Interviewer: Which surface of the target, an integrase from Halobacteria, does this antibody Fv cover?

The target sequence: MGVYKTVEQVPDYARLSHYTASYSGRDVWSEYYNAELSDAAETVEYEAGLVEESWKGHMDECGRHHALAKPADVEAWFTKLVDRMQYKRAYNPYWVRLEEFYDYLVWHTDHPHTYHPARMAAGQGGVTNEIWCFKIRER

The starting design: VH: QVQLQQSGPGLVKPSGTLSLTCAVSGASLSYGYHLSWVRQSPGRGLEWIGGIVSTGKTFYSPSLKSRVTMSVDQPKNQFSLHLTSVTAADTAVYYCARLPELVTYWGQGTLVTVSS VL: DIQLTQSPSSLSVSVGDRVTITCRASQAIKYYLAWYQQKPGKAPKLLLYAADNRPSGVPSRFSGSGSGTDFTLTISSLQPEDFATYYCQHLGLDGFFGGGTKVEIK

Computed backbone of the complex, before any changes:
Amino acid sequence: MGVYKTVEQVPDYARLSHYTASYSGRDVWSEYYNAELSDAAETVEYEAGLVEESWKGHMDECGRHHALAKPADVEAWFTKLVDRMQYKRAYNPYWVRLEEFYDYLVWHTDHPHTYHPARMAAGQGGVTNEIWCFKIRER
Amino acid sequence: QVQLQQSGPGLVKPSGTLSLTCAVSGASLSYGYHLSWVRQSPGRGLEWIGGIVSTGKTFYSPSLKSRVTMSVDQPKNQFSLHLTSVTAADTAVYYCARLPELVTYWGQGTLVTVSS
Amino acid sequence: DIQLTQSPSSLSVSVGDRVTITCRASQAIKYYLAWYQQKPGKAPKLLLYAADNRPSGVPSRFSGSGSGTDFTLTISSLQPEDFATYYCQHLGLDGFFGGGTKVEIK
Repeated sequence: MGVYKTVEQVPDYARLSHYTASYSGRDVWSEYYNAELSDAAETVEYEAGLVEESWKGHMDECGRHHALAKPADVEAWFTKLVDRMQYKRAYNPYWVRLEEFYDYLVWHTDHPHTYHPARMAAGQGGVTNEIWCFKIRER
Repeated sequence: QVQLQQSGPGLVKPSGTLSLTCAVSGASLSYGYHLSWVRQSPGRGLEWIGGIVSTGKTFYSPSLKSRVTMSVDQPKNQFSLHLTSVTAADTAVYYCARLPELVTYWGQGTLVTVSS
Repeated sequence: DIQLTQSPSSLSVSVGDRVTITCRASQAIKYYLAWYQQKPGKAPKLLLYAADNRPSGVPSRFSGSGSGTDFTLTISSLQPEDFATYYCQHLGLDGFFGGGTKVEIK
């Protein structure tokens, strides 16, 4: 796990933007799904599909691969989501699935991830922080 | 910005096959999908026919399961319904739909009449 | 399979009335339920999803509540444009609908 609070603190060789070419055309969400969710309940399958479509569409608009987000991409995504839904719904399933997706990437030895863009975004304030605080209040 | 445009014949003979296509614009099916067909007989309620998801799984209403198939043509960004062995009871307005969460998208509806 | 039972099947009401429509699921579905409004000759319009989330553009007089098996759509003060048929739908891999509730002018 990285200890960096901002992407600017991350050494160049470890920034996710360095890996754009090696991820081009790769469906990393499906790799995550097959590894972690293939035996999940139907409700989890339904929700994972919602998050996948929303996240991939958003990241395509950003011009970055869905596995190589900047913290600012995450903040922009949640800013759009809360225009259309309550914070509790932006938290579950959208935060929950995205957090687990990047947890998978950070933990998995086949991926170069040394920081977690969603957690980094939550640490920088804004809408992502508000959703993250909702998680803490609900515990 | 997402639009669903339906096409297909509005008249089908008894025992024939009802075939409808739904073209998606403003979003790519490569992002994943959960696509459904829904129908409504004249003056009646909404009936879910079935759906297809990007894992390749299909889910069909038990009452129609033996007669229905659905498919996705991902390069054309389209999905289709086939309902075989139709009778007058299959006369309805048929809708393709991308059903919620964030934004609900419905096709414009296609009245399909089953008549000799 | 999830079965949804809506009640009542129809209502006769006046402008300004508080309207309550219920939907009962045959098994617990958490909050995975949507509500739709449909006017004759038109495709259904989403009013609420995940039980109580109101999309942008839906008037604040529409609200939802419930979880598990029992769900409610409430219109706090009925307007002339609210005379329509309302449907609940399970939000899942299946998408079964309730039977509908027709809201008519008294």

Designer: A mostly helical one, with an acid-rich stretch from Glu42 to Asp60 and a more basic one from Leu81 to Tyr94. All structures and binding effects here are computed, not measured. Antibody residues carry H: or L: for heavy or light chain, target residues have no prefix, and numbering is sequential along each chain. Each mutant is compared with the reference, the best design so far, and only improvements are kept.

Interviewer: Is binding worse or better with L:Tyr49 to Val?

Designer: Worse, by prediction. This framework tyrosine hydrogen-bonds to the backbone of Arg84. Valine, shorter and lacking a hydroxyl, makes no lasting contact.

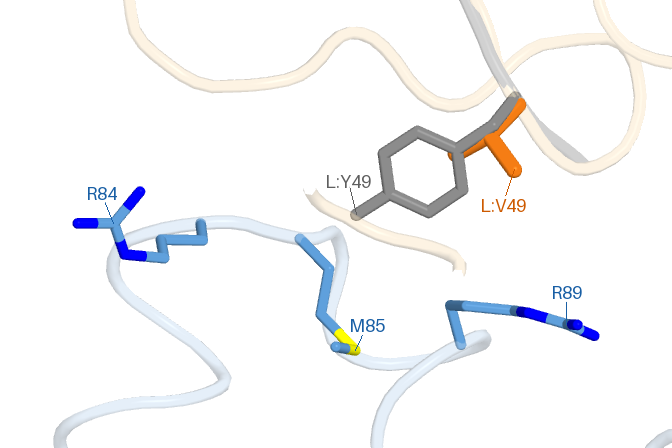
L:Tyr49 to Val, with the old side chain gray, the new one orange, and target residues Arg84, Met85 and Arg89 blue. Here and below, any dashes link polar atoms that lie close in one sampled model; the description keeps to bonds found in a majority of the models.

Interviewer: Predict the consequence of H:Arg98 to Lys.

Designer: Probably weaker engagement. The CDR-H3 arginine both lies against Glu53 and forms a salt bridge with it. Lysine keeps only the bridge, suggesting that charge alone is not enough.

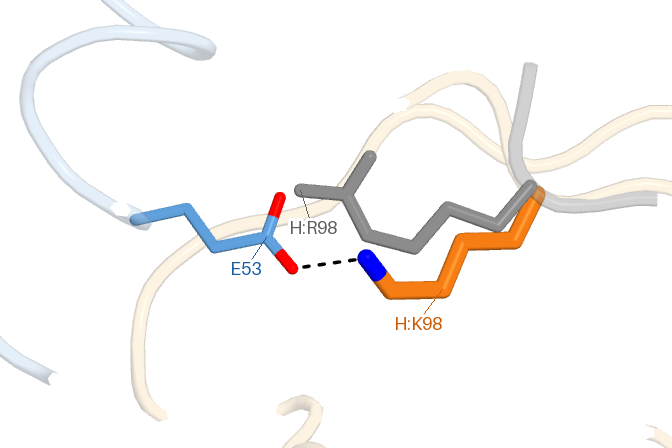
H:Arg98 to Lys, with target Glu53.

Interviewer: Does L:Ser56 to Phe improve binding, or is it a liability?

Designer: Neither; it's predicted to be neutral. The CDR-L2 serine only grazes Asp83, and phenylalanine finds no stable partner.

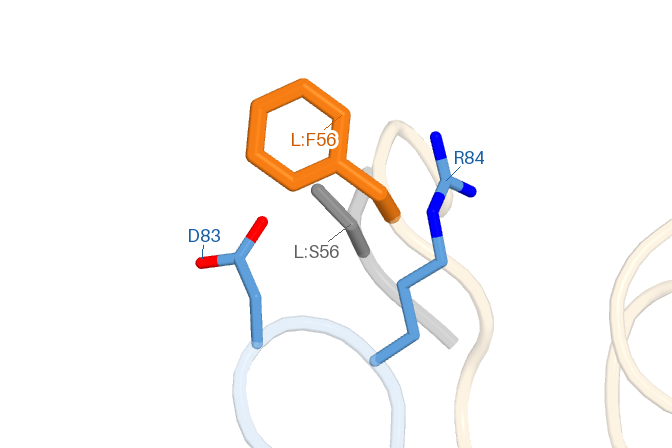
L:Ser56 to Phe, with target Asp83 and Arg84.

Interviewer: Does L:Leu91 to Trp push affinity up or down?

Designer: Sharply down, as modelled. This CDR-L3 leucine rests against Tyr46. With tryptophan, the antibody cannot be placed reliably, perhaps because the rings are too bulky.

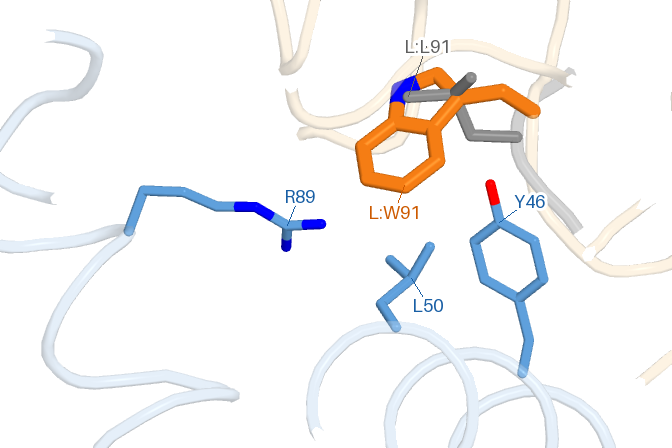
L:Leu91 to Trp, with target Tyr46, Leu50 and Arg89.

Interviewer: Pick the word for binding with L:Leu93 to Gln: stronger or weaker?

Designer: Weaker, by a large predicted margin. This CDR-L3 leucine lies across Glu42, Glu45 and Tyr46. A polar amide may cover them poorly, though the mutant's binding position is too uncertain to tell.

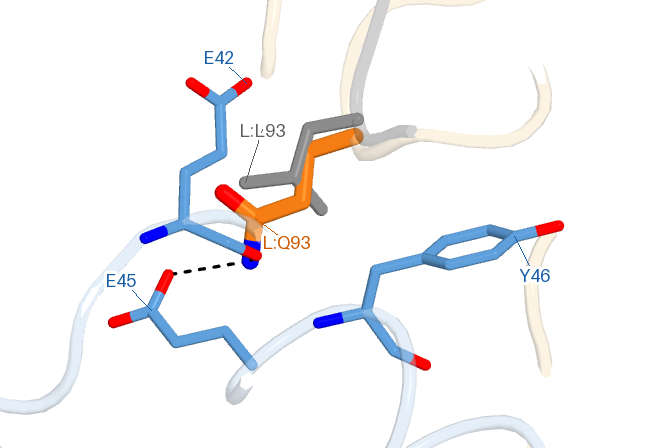
L:Leu93 to Gln, with target Glu42, Glu45 and Tyr46.

Interviewer: Is L:Asp52 to Lys an improvement?

Designer: No, a large predicted regression. The CDR-L2 aspartate forms a salt bridge with Lys88. Reversing its charge presumably brings repulsion, and no dependable complex emerges.

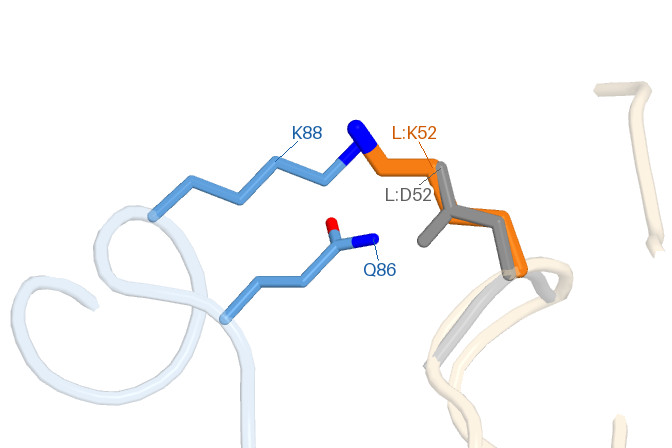
L:Asp52 to Lys, overlaid on the earlier design's pose, with target Gln86 and Lys88.

Interviewer: Is binding worse or better with H:Leu99 to Glu?

Designer: Better, by prediction. The CDR-H3 leucine has no consistent contact, whereas glutamate leans against Tyr46 and hydrogen-bonds to it; a carboxylate suits a tyrosine hydroxyl. Among other shifts, L:Lys30 gains a salt bridge with Glu47 and H:Glu101 loses one with Arg89. This mutant becomes the reference.

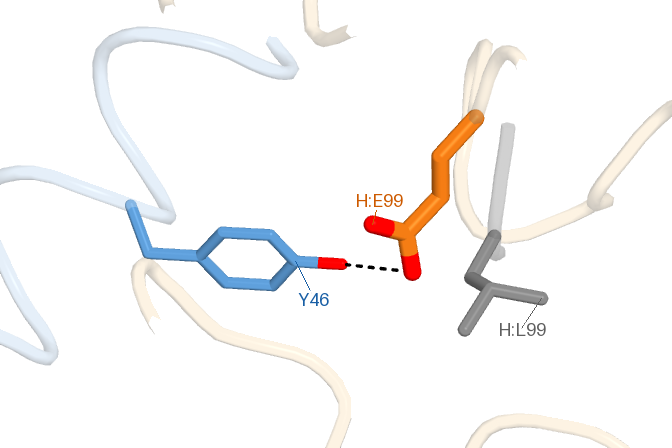
H:Leu99 to Glu, with target Tyr46.

Interviewer: What do you predict for L:Leu93 to Gly?

Designer: Probably weaker engagement. Without a side chain, the position loses its hold on Glu42, Glu45 and Tyr46. H:Glu101 regains its bridge with Arg89, but L:Lys30 loses the one with Glu47.

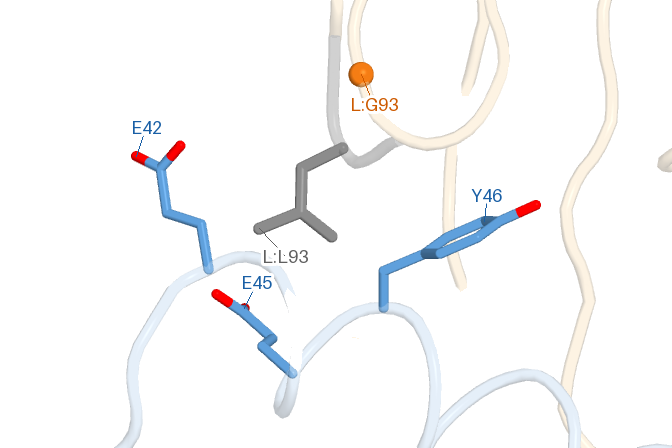
L:Leu93 to Gly, with target Glu42, Glu45 and Tyr46.

Interviewer: On this reference, does L:Leu93 to Gln help, or is it a liability?

Designer: It's a predicted liability again, though a smaller one. Glutamine hydrogen-bonds to Glu45 but gives up leucine's broad contact, which appears to be worth more.

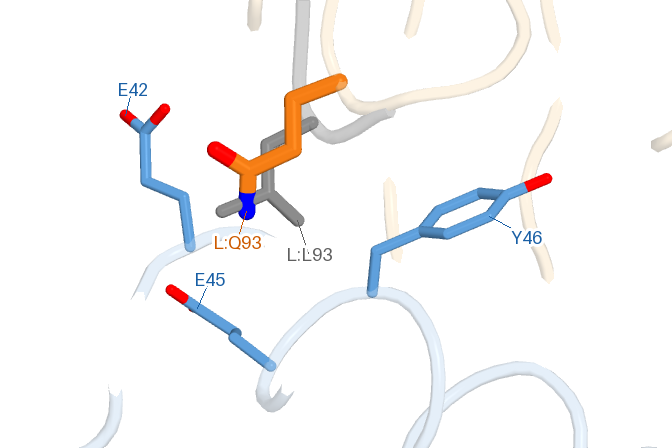
L:Leu93 to Gln, with target Glu42, Glu45 and Tyr46.

Interviewer: In your opinion, does H:Arg98 to Tyr move affinity up or down?

Designer: Far down, as computed. Tyrosine cannot make the salt bridge with Glu53, and the mutant has no convincing placement. Taken with lysine, this suggests that arginine's charge and shape both matter.

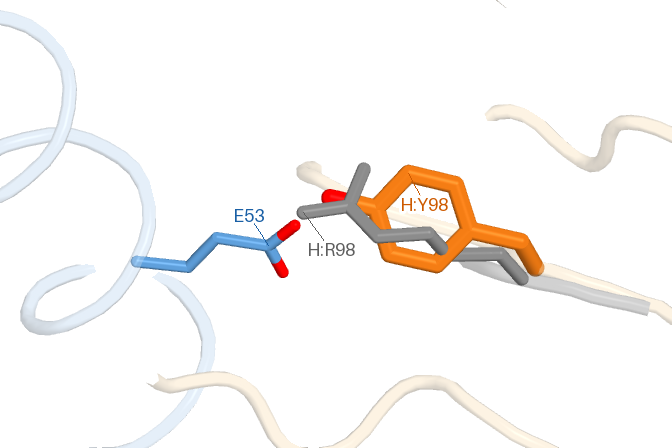
H:Arg98 to Tyr, overlaid on the earlier design's pose, with target Glu53.

Interviewer: Stronger or weaker with H:Glu101 to Val?

Designer: Neither; predicted binding is about equal. This CDR-H3 position trades a hydrogen bond with Ser54 for contact with Arg84 and Tyr94. Elsewhere, L:Asp52 gains a bridge with Lys88 and H:Ser54 loses a hydrogen bond to Glu52, so the changes may cancel.

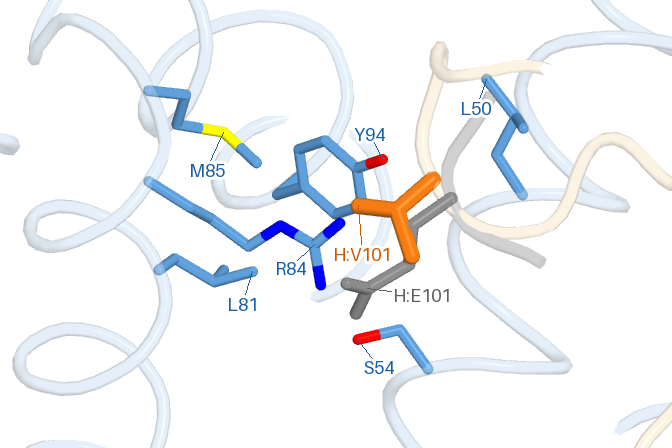
H:Glu101 to Val, with target residues including Ser54, Arg84 and Tyr94.

Interviewer: Does L:Leu91 to Met represent an improvement?

Designer: No; modelled binding is neither better nor worse. In this reference, leucine only brushes Tyr46. Flexible methionine fits against it more fully, without evident benefit.

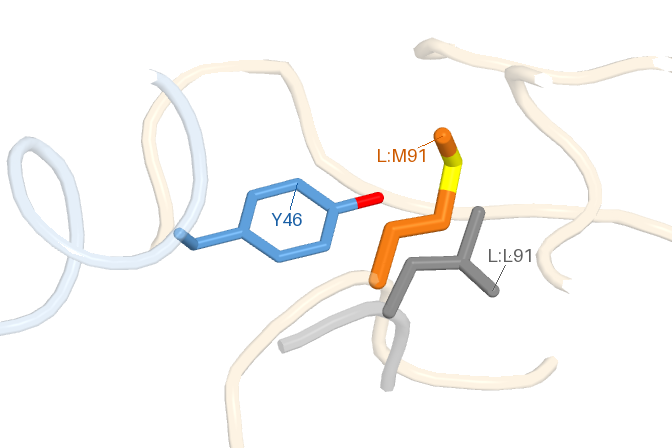
L:Leu91 to Met, with target Tyr46.

Interviewer: Worse or better with H:His34 to Met?

Designer: Far worse, by prediction. The CDR-H1 histidine only skims Glu53 here, yet the mutant's docking becomes uncertain. The contacts don't explain so large a loss.

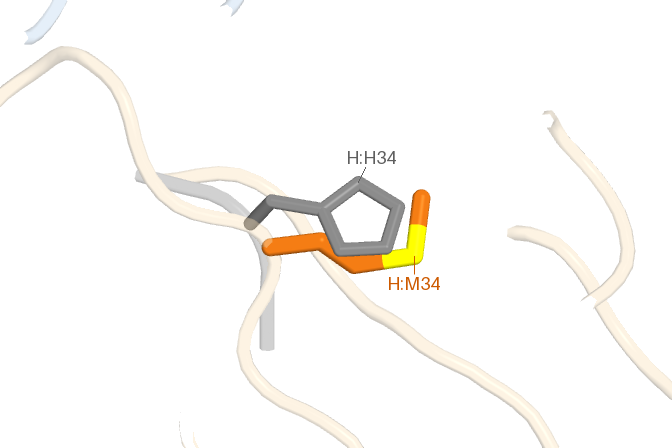
H:His34 to Met, overlaid on the earlier design's pose, with no target residue close enough to draw.

Interviewer: Predict what L:Leu91 to Ile does to engagement.

Designer: It probably weakens it. Isoleucine touches Tyr46 more than leucine does, but amid gains elsewhere, L:Lys30 and H:Ser54 lose their links to Glu47 and Glu52. Since methionine is tolerated and tryptophan isn't, this spot may dislike both bulk and branching near the backbone.

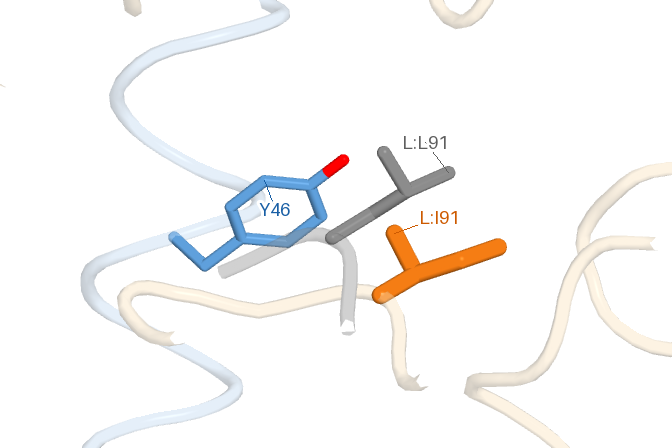
L:Leu91 to Ile, with target Tyr46.

Interviewer: Does L:Asp94 to Arg improve binding, or is it a liability?

Designer: It improves predicted binding. The CDR-L3 aspartate sits near Glu42, negative against negative. Arginine turns that likely repulsion into a salt bridge, and joins H:Glu99 in the reference.

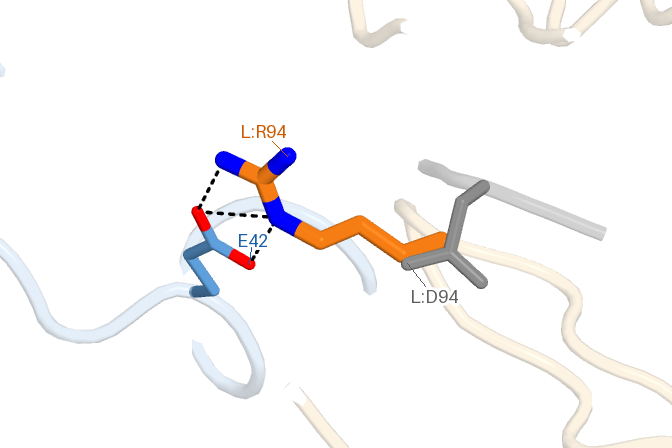
L:Asp94 to Arg, with target Glu42.

Interviewer: Would you say H:Pro100 to Phe pushes affinity up or down?

Designer: Up, and the computed gain is large. The CDR-H3 proline hardly reaches Glu53, while phenylalanine's ring settles against Glu53 and Ser54. H:Glu101 adds a backbone hydrogen bond with Arg84, and L:Tyr31 bonds to Arg89 and Asn92, although H:Ser54 lets go of Glu52. Removing a rigid proline may also help the loop settle. This is the new reference.

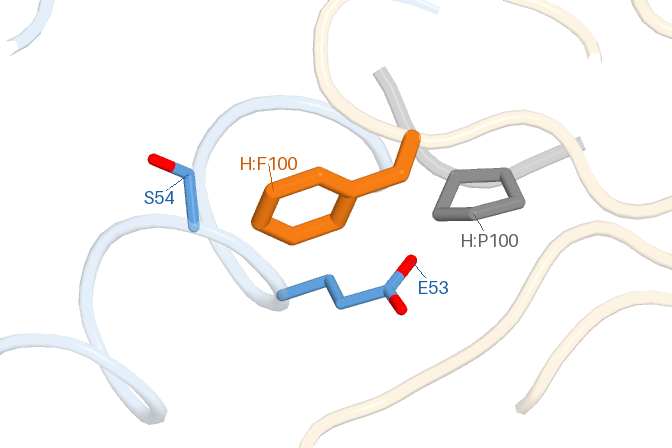
H:Pro100 to Phe, with target Glu53 and Ser54.

Interviewer: Which word fits binding with H:Phe59 to Tyr: stronger or weaker?

Designer: Neither; it's expected to be about equal. The CDR-H2 phenylalanine lightly touches Glu42 and Glu45. Tyrosine adds a hydrogen bond to Glu45, but H:Lys57 stops resting against that residue, possibly offsetting it.

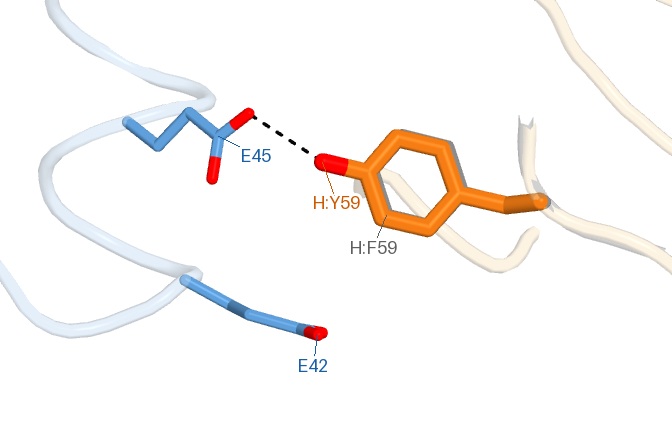
H:Phe59 to Tyr, with target Glu42 and Glu45.

Interviewer: Which design is best overall?

Designer: The one combining H:Leu99 to Glu, L:Asp94 to Arg and H:Pro100 to Phe. It is predicted to bind far better than the start, with a confidently modelled interface.

Its sequence: VH: QVQLQQSGPGLVKPSGTLSLTCAVSGASLSYGYHLSWVRQSPGRGLEWIGGIVSTGKTFYSPSLKSRVTMSVDQPKNQFSLHLTSVTAADTAVYYCAREFELVTYWGQGTLVTVSS VL: DIQLTQSPSSLSVSVGDRVTITCRASQAIKYYLAWYQQKPGKAPKLLLYAADNRPSGVPSRFSGSGSGTDFTLTISSLQPEDFATYYCQHLGLRGFFGGGTKVEIK

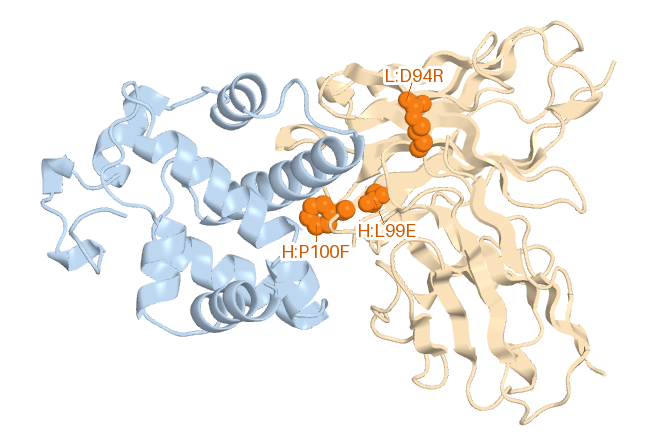
The whole final complex, with the target pale blue, the binder pale orange, and side chains that differ from the start as orange spheres.

Interviewer: So what does this target want from a binder?

Designer: The predictions favor charges matched locally: arginine at H:98 for Glu53, arginine at L:94 for Glu42, and aspartate at L:52 for Lys88. Around Tyr46, they favor a hydrogen-bonding glutamate at H:99, a nonpolar leucine at L:93, and leucine or methionine at L:91. They also favor phenylalanine at H:100 against Glu53 and Ser54, tyrosine at L:49 to reach Arg84, and, for unclear reasons, histidine at H:34.

They argue against putting like charges together, replacing H:Arg98 even with lysine, using tryptophan or isoleucine at L:91, and making L:93 tiny or polar. A new hydrogen bond need not raise predicted affinity when it costs existing close contact.